Interviewer: What surface does this nanobody cover on its target, a DUF1007 family protein?

The target sequence is: MFNRFVLKSSYWRRVLVVALVTLSTNANAHPHSWIGNQLTVNGKGTLVDSISMEWVFDPFTSAYALDGDFSVFDSEETAHKEAVRLMSNLLNTHYFTYLYVDGEPLKFRLPEVYTLTKRGRRMVLNFTLPLSRAIDVSTQELDVQVYDNTYFIDISWKDPSTVTLSPDVSGKCRTTLETPSPSQEILDYANSLGIDEQGDDDLGAHFSQKVSIHCE

The starting nanobody is: DVQLVESGGGLVQPGGSLRLSCAASGFGVVIPTQGWFRQAPGKEREFIGAINVGSGSTFYAVSEKGRFTISRDNSKNTLYLQMNSLRPEDTAVYYCAALAPSLETGFPSDYWGQGTLVTVSS

Modelled complex:
């Protein structure tokens, strides 16, 4: 007999505003918030040492995160203050970012380069994650996934053009983007969850795309 | 095809009330979130409020608190914005918006109506 799942860690979602919240649990589908992602893999030659991302938040998540007050972007100081708050809150989920080298987890260091801007009614977050060590992608495979494990938030690359290598990376290196094909059972399960329900722990992994970097 | 159509705009006296409607069609899936934005002449489009379609939970911009109410009639698949105590500075084009997966790509997209003009003037 399963007890009803309670939404966990609502604190990590406060800045992202993924819950236009009610006590009602019916008729909503996951995800409830969307982030469009662009990824740049940085390095020199075959050595990769950081990744940079641009996250474009949906207009409703953006409005909720800012309490509807987009005037924070009227000055660099107030925009930076909001960027600091957002980056601090995202630390609790490690920026939803998972890195692997030949299948083994790789850590990254605290991001020190970031900005928050707006594009129309959307928040736009740009930030750089320094890898804990440089990776020689001529001899190892670097994999990047960015996803919310609960699938409350969808973070996705629209197509392969949203994934690039910085200019100093060798022209022999390539990226690939894998998009999952979740089963109809998984799709039906995600569609059955209400806004205040948490999916099973690995739900988000079924929808996660994967970027791989390798050289010829 | 996906469509959001606003109606109910027009001329209203200061202190008056007006109810805007937004009919949604062609989405093919449950729309998780709908809401209202407005754009006054010479200004950027600003957020008014949103509703979670399934739960009925609402969220409003701080500046609009207390005068505007968002509701939905499930039998008509129609979103409403009730505006009370209208002021000349409420003069704007009012837009309905929705966030839903694209029917063509499945990628999350925002959809916008064409807008309805509200003029608050003596």
């Amino acid at each position: 007999m399963f007890n009803r799942f309670v939404l966990k860690s609502s604190y990590w979602r406060r800045v992202l505003v993924v819950a236009l919240v009610t006590l009602s649990t019916n008729a909503n589908a996951h995800p409830h918030s969307w982030i469009g992602n662009q990824l740049t893999v940085n390095g020199k030659g075959t050595l990769v040492d950081s990744i940079s991302m641009e996250w474009v938040f949906d207009p409703f998540t953006s409005a909720y995160a800012l309490d509807g007050d987009f005037s924070v972007f009227d000055s660099e100081e107030t925009a930076h203050k909001e960027a600091v708050r957002l980056m601090s809150n995202l630390l609790n989920t490690h920026y939803f970012t998972y890195l692997y080298v030949d299948g083994e987890p790789l850590k990254f260091r605290l991001p020190e380069v970031y900005t928050l801007t707006k594009r129309g009614r959307r928040m736009v977050l740009n930030f750089t994650l320094p890898l804990s060590r440089a990776i020689d992608v001529s001899t190892q495979e670097l994999d990047v996934q960015v996803y919310d494990n609960t699938y409350f938030i969808d973070i996705s690359w629209k197509d392969p053009s949203t994934v690039t290598l910085s200019p100093d990376v060798s022209g022999k290196c390539r990226t690939t983007l894998e998009t999952p094909s979740p089963s109809q059972e998984i799709l039906d399960y995600a569609n059955s969850l209400g806004i205040d329900e948490q999916g099973d722990d690995d739900l988000g992994a079924h929808f996660s795309q994967k970027v791989s970097i390798h050289c010829e | 095809d996906v469509q959001l159509v606003e109606s109910g705009g027009g001329l209203v006296q200061p202190g008056g009330s007006l109810r805007l409607s937004c009919a949604a069609s062609g989405f093919g899936v449950v729309i998780p979130t709908q809401g209202w934005f407005r754009q006054a002449p010479g200004k950027e489009r600003e957020f008014i409020g949103a509703i979670n379609v399934g739960s009925g939970s609402t969220f409003y911009a701080v500046s609009e608190k207390g005068r505007f109410t968002i509701s939905r009639d499930n039998s008509k698949n129609t979103l409403y914005l009730q505006m009370n105590s209208l002021r000349p500075e409420d003069t704007a084009v009012y837009y309905c918006a929705a966030l839903a997966p694209s029917l063509e790509t499945g990628f999350p997209s925002d959809y916008w109506g064409q807008g309805t003009l509200v003029t608050v003037s003596s």

Designer: It covers a patch of aromatic and small nonpolar side chains bordered by charged ones, using both its CDR loops and its framework. Numbering is sequential along each chain, with no antibody scheme. All structures and binding effects here are computed and would need confirming by experiment.

Interviewer: The first step is L99D, in the binder's CDR3. What happens?

Designer: The leucine rests against target W34, D58 and F60. With aspartate, predicted binding is greatly reduced, and no reliable pose emerges. It probably sacrifices nonpolar contact while placing a negative charge beside target D58.

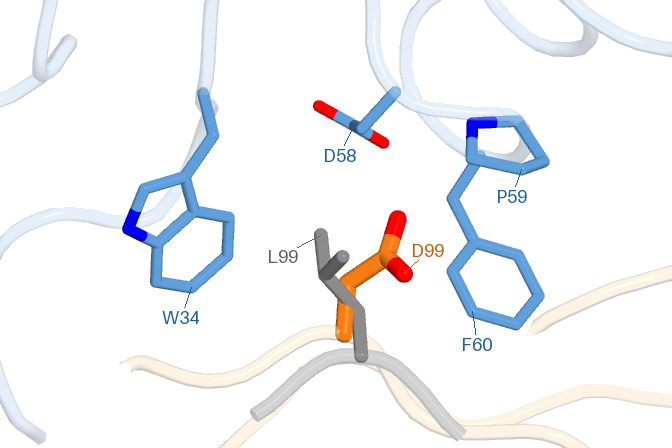
L99D near target W34, D58 and F60, with the old side chain gray, the new one orange and target residues blue. Here and below, any dashes link polar atoms that lie close in one sampled model; only those that persist from model to model count as bonds in the text.

Interviewer: What about F107T in the same loop?

Designer: Binder F107 lies against target K158. Predicted binding is essentially unchanged, so the start remains the running best. Threonine finds no lasting contact, suggesting that the ring contributes little.

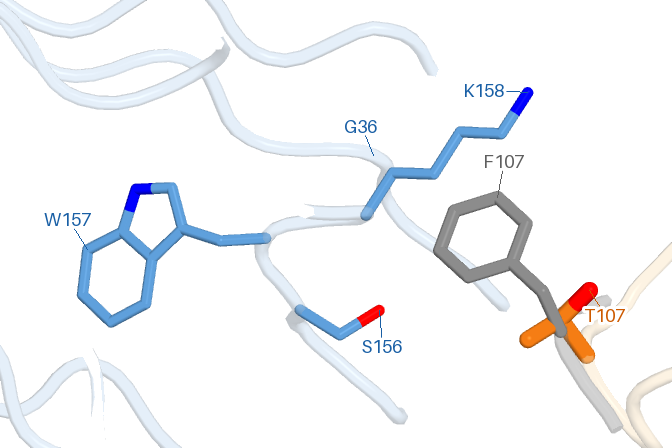
F107T with target S156, W157 and K158.

Interviewer: And S55Y, in CDR2?

Designer: The serine only grazes target S24 and N28. This replacement is expected to hurt. Tyrosine reaches target A19, I195 and D196, hydrogen bonding to the last, but the binder shifts. Accommodating the ring may cost more than those contacts return.

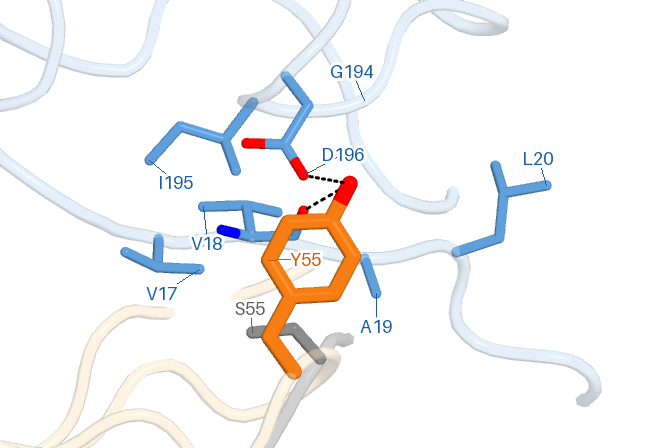
S55Y with target A19, I195 and D196.

Interviewer: How does nearby S57I fare?

Designer: Binder S57 has no consistent partner on the target. The variant is inferior by the score. Isoleucine just brushes target V15 and I195, which does not explain the loss.

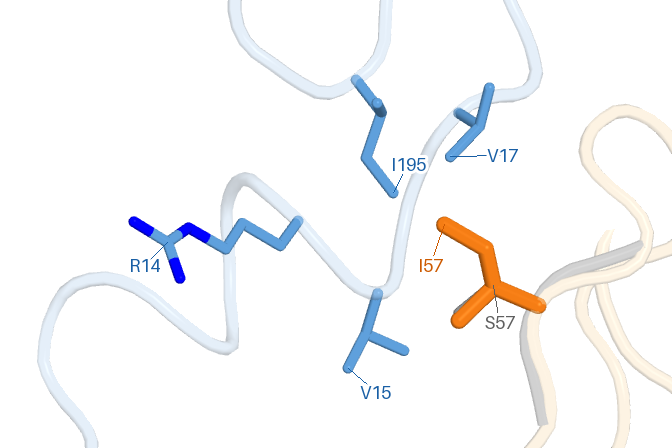
S57I with target V15 and I195, the old binder laid onto the new pose.

Interviewer: What does L99H/D110Q do to CDR3?

Designer: Binder L99 contacts target W34, D58 and F60, while binder D110 touches target P59 and forms a salt bridge with R122. The variant is expected to be a much weaker binder, and it cannot be placed confidently. Losing either the nonpolar fit or the charge pair could be responsible; this step cannot separate them.

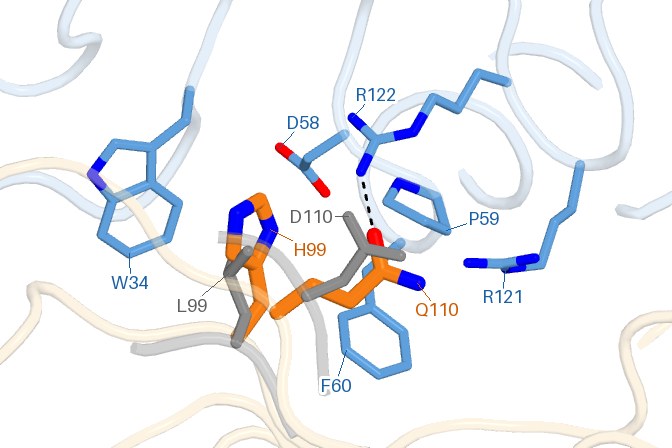
L99H/D110Q with target W34, P59, F60 and R122.

Interviewer: And T33M/L99Y?

Designer: Binder T33, in CDR1, shares target F60 with binder L99. Predicted binding is sharply reduced, again without a dependable pose. Two larger side chains may crowd that ring, though neither can be blamed individually.

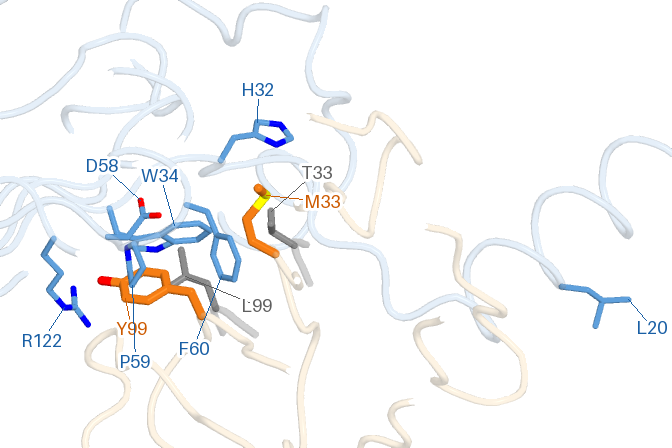
T33M/L99Y with target W34, D58 and F60.

Interviewer: What comes of P101R, in CDR3?

Designer: The proline makes no sustained target contact. Predicted binding is improved, and this becomes the running best. Arginine lies against target H30, P31 and W34, with hydrogen bonds to the H30 backbone and N191. The pose shifts: binder V30 meets target A29, binder R45 settles against target R121, and binder V62 forms a backbone hydrogen bond with target D67, while binder F107 leaves target K158. The long polar side chain plausibly reaches partners that proline cannot.

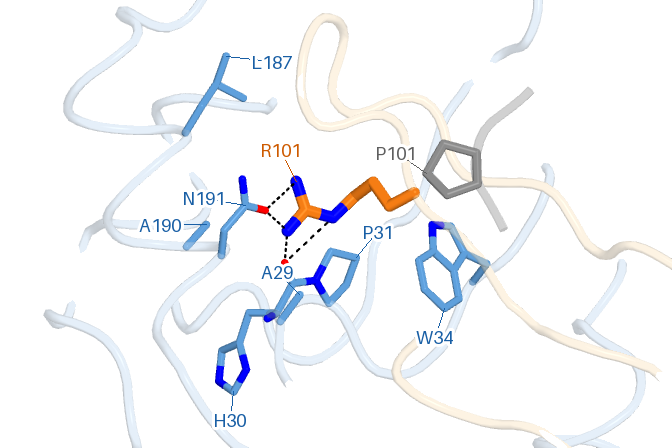
P101R with target H30, P31, W34 and N191.

Interviewer: With R101 carried forward, what does P108N do?

Designer: This CDR3 proline sits on target W34. The variant is about level by the score and is not kept. Asparagine retains that contact and hydrogen bonds to target D154, perhaps only repaying the cost of taking polar groups out of water.

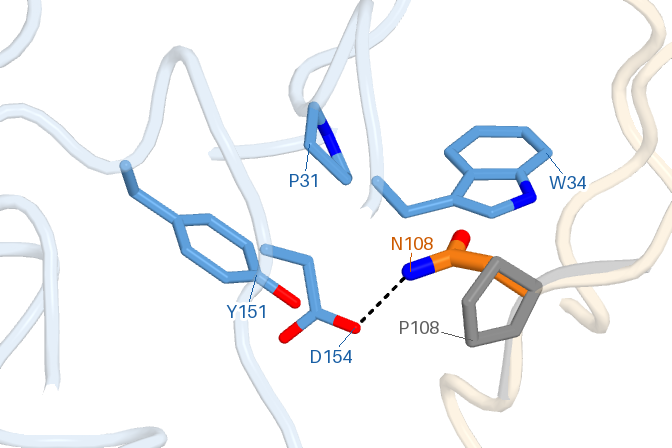
P108N with target W34 and D154.

Interviewer: How about G54L, in CDR2?

Designer: The glycine lightly touches target A27 and N28. Leucine is expected to make a weaker binder. It leans on target N26 and N28, while binder V30 loses target A29. The loop may need glycine's small size or flexibility.

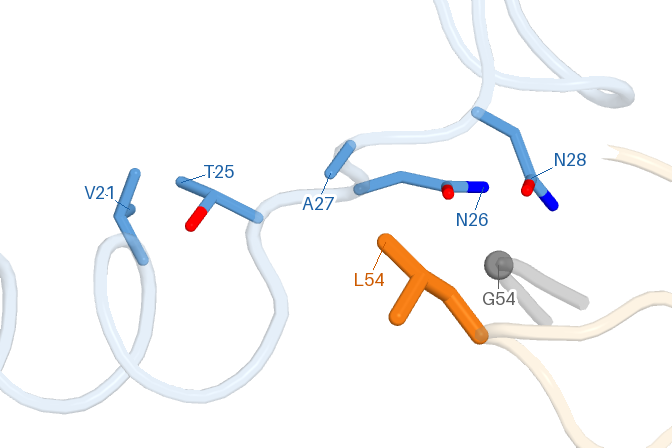
G54L with target N26, A27 and N28.

Interviewer: And G35K, in CDR1?

Designer: Binder G35 is just within reach of target F60. The variant is far inferior by the score, with no trustworthy pose. There is probably no room for a long, charged side chain beside that ring.

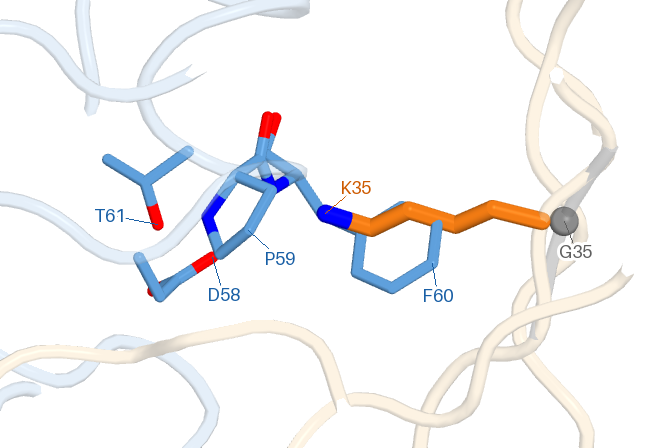
G35K with target P59 and F60, the variant laid onto the earlier design's pose.

Interviewer: What happens with R101H?

Designer: The arginine engages target H30, P31, W34 and N191. Predicted binding is about unchanged, so arginine stays. In a shifted pose, histidine touches target A29 and W34 and still hydrogen bonds to N191. The contacts the two share may matter more than a full positive charge.

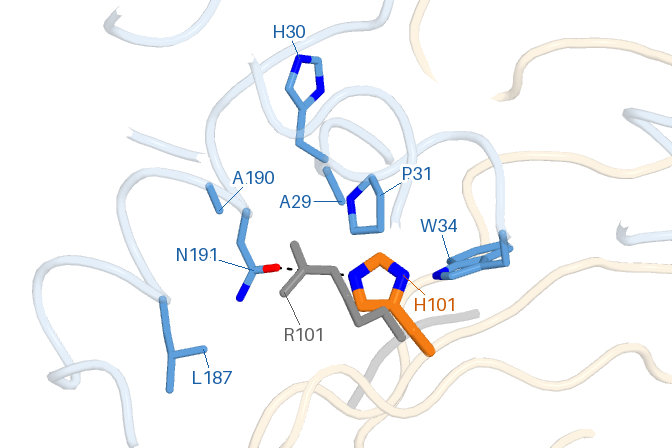
R101H with target A29, W34 and N191.

Interviewer: What about S55F?

Designer: In the running best, binder S55 skims target A19 and I195. Predicted binding is reduced. Phenylalanine makes only glancing contact with I195. Binder R101 trades its hydrogen bond to the target H30 backbone for one to Y151, and binder V30 and N52 lose target A29 and I195, respectively. As with tyrosine, a ring here seems to disturb the surrounding fit.

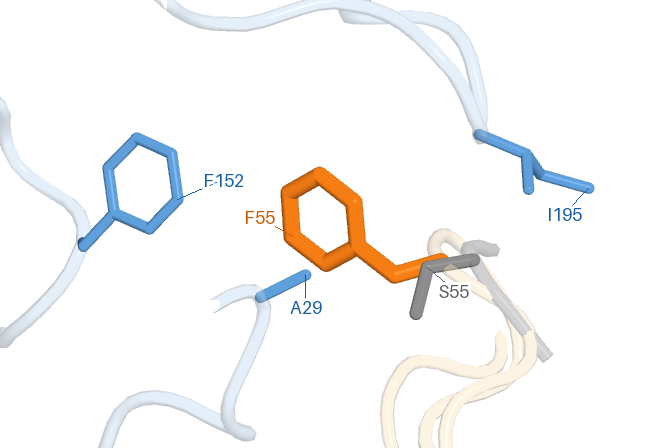
S55F with target A29 and I195, the old binder laid onto the new pose.

Interviewer: How does F107R turn out?

Designer: Binder F107 now has no stable target partner. The replacement is expected to help and joins the running best. Arginine forms a salt bridge with target D154 and a hydrogen bond to the target F207 backbone. The binder's G106 backbone gains a hydrogen bond to target Y151, binder R101 rests against target N191, and binder L99 exchanges target D58 for H32. Charge pairing likely supplies what phenylalanine and threonine cannot.

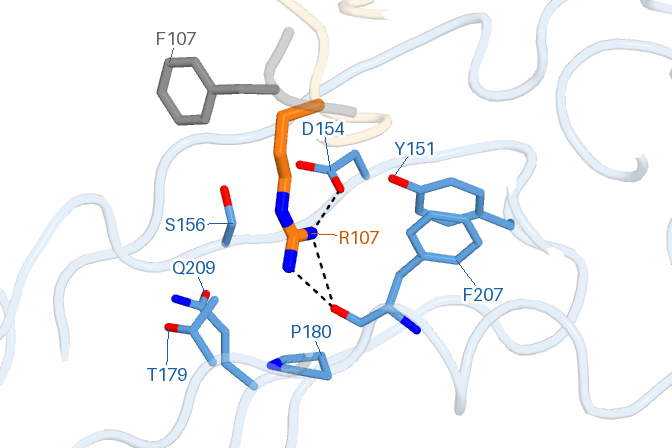
F107R with target Y151, D154 and F207.

Interviewer: And P32V/E104R?

Designer: Binder P32, in CDR1, has faint contacts with target N28, A29, P31 and H32, and binder E104, in CDR3, grazes target L187. The pair is superior by the score, and both are carried forward. Valine nestles against target H32, which binder L99 releases, while arginine still only brushes target L187. A better local fit or the charge reversal could contribute, but neither is isolated.

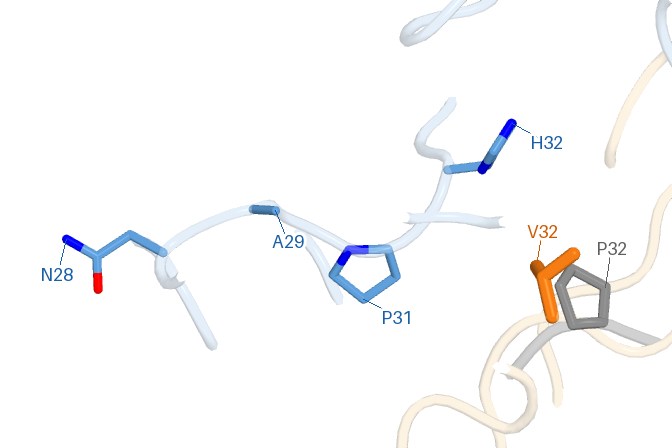
P32V with target P31 and H32.

Interviewer: What does N52H do in CDR2?

Designer: The asparagine lies against target I195. Predicted binding is effectively unchanged, so the running best stands. Histidine keeps the same contact, suggesting that either side chain fits.

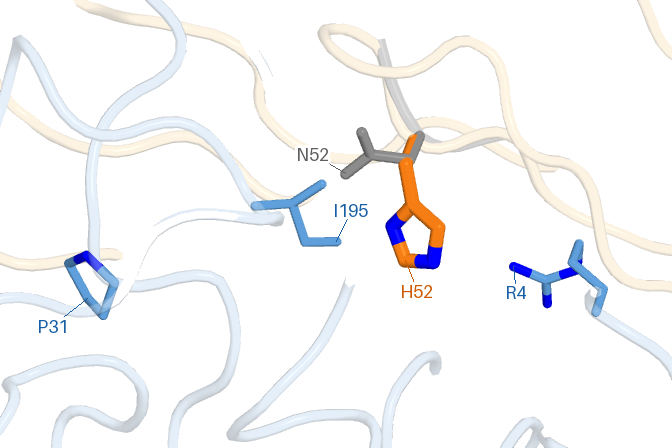
N52H with target P31 and I195.

Interviewer: What about R107F?

Designer: Binder R107 holds target D154 and the F207 backbone. Restoring phenylalanine is expected to hurt, so arginine stays. The ring touches target T179 but makes neither polar interaction, supporting the inference that those bonds account for arginine's advantage.

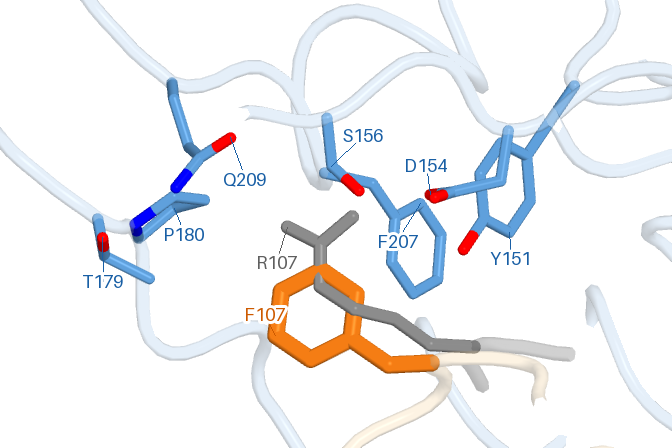
R107F with target D154, T179 and F207.

Interviewer: Which design is best overall?

Designer: The one carrying P32V/P101R/E104R/F107R. It is far superior to the start by the score, and its interface is predicted with confidence.

Its sequence is: DVQLVESGGGLVQPGGSLRLSCAASGFGVVIVTQGWFRQAPGKEREFIGAINVGSGSTFYAVSEKGRFTISRDNSKNTLYLQMNSLRPEDTAVYYCAALARSLRTGRPSDYWGQGTLVTVSS

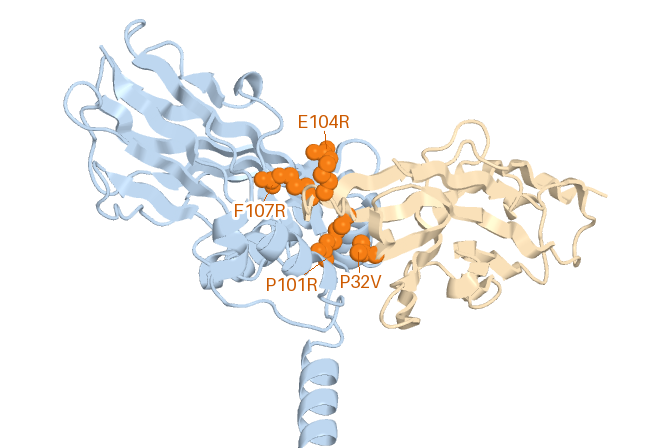
The final complex, with the target pale blue, the binder pale orange and side chains that differ from the start as orange spheres.

Interviewer: What does this target want from a binder?

Designer: The predictions favor a snug, largely nonpolar fit around target F60, supplied by binder T33, F37, A50, A97 and L99, with the leucine also covering target W34. Around it, they favor complementary charges: binder R107 against target D154, binder D110 against target R122, and framework E44 against target K118 and R121, although the last two binder positions are never changed alone. At binder position 101, they favor a side chain that can hydrogen bond to target N191, whether arginine or histidine. Binder V32 and R104 are supported only as a pair.

On the binder, the predictions favor avoiding charge or extra bulk at 35 and 99, and keeping CDR2 positions 54, 55 and 57 small, even where a larger hydrophobic side chain would add contacts.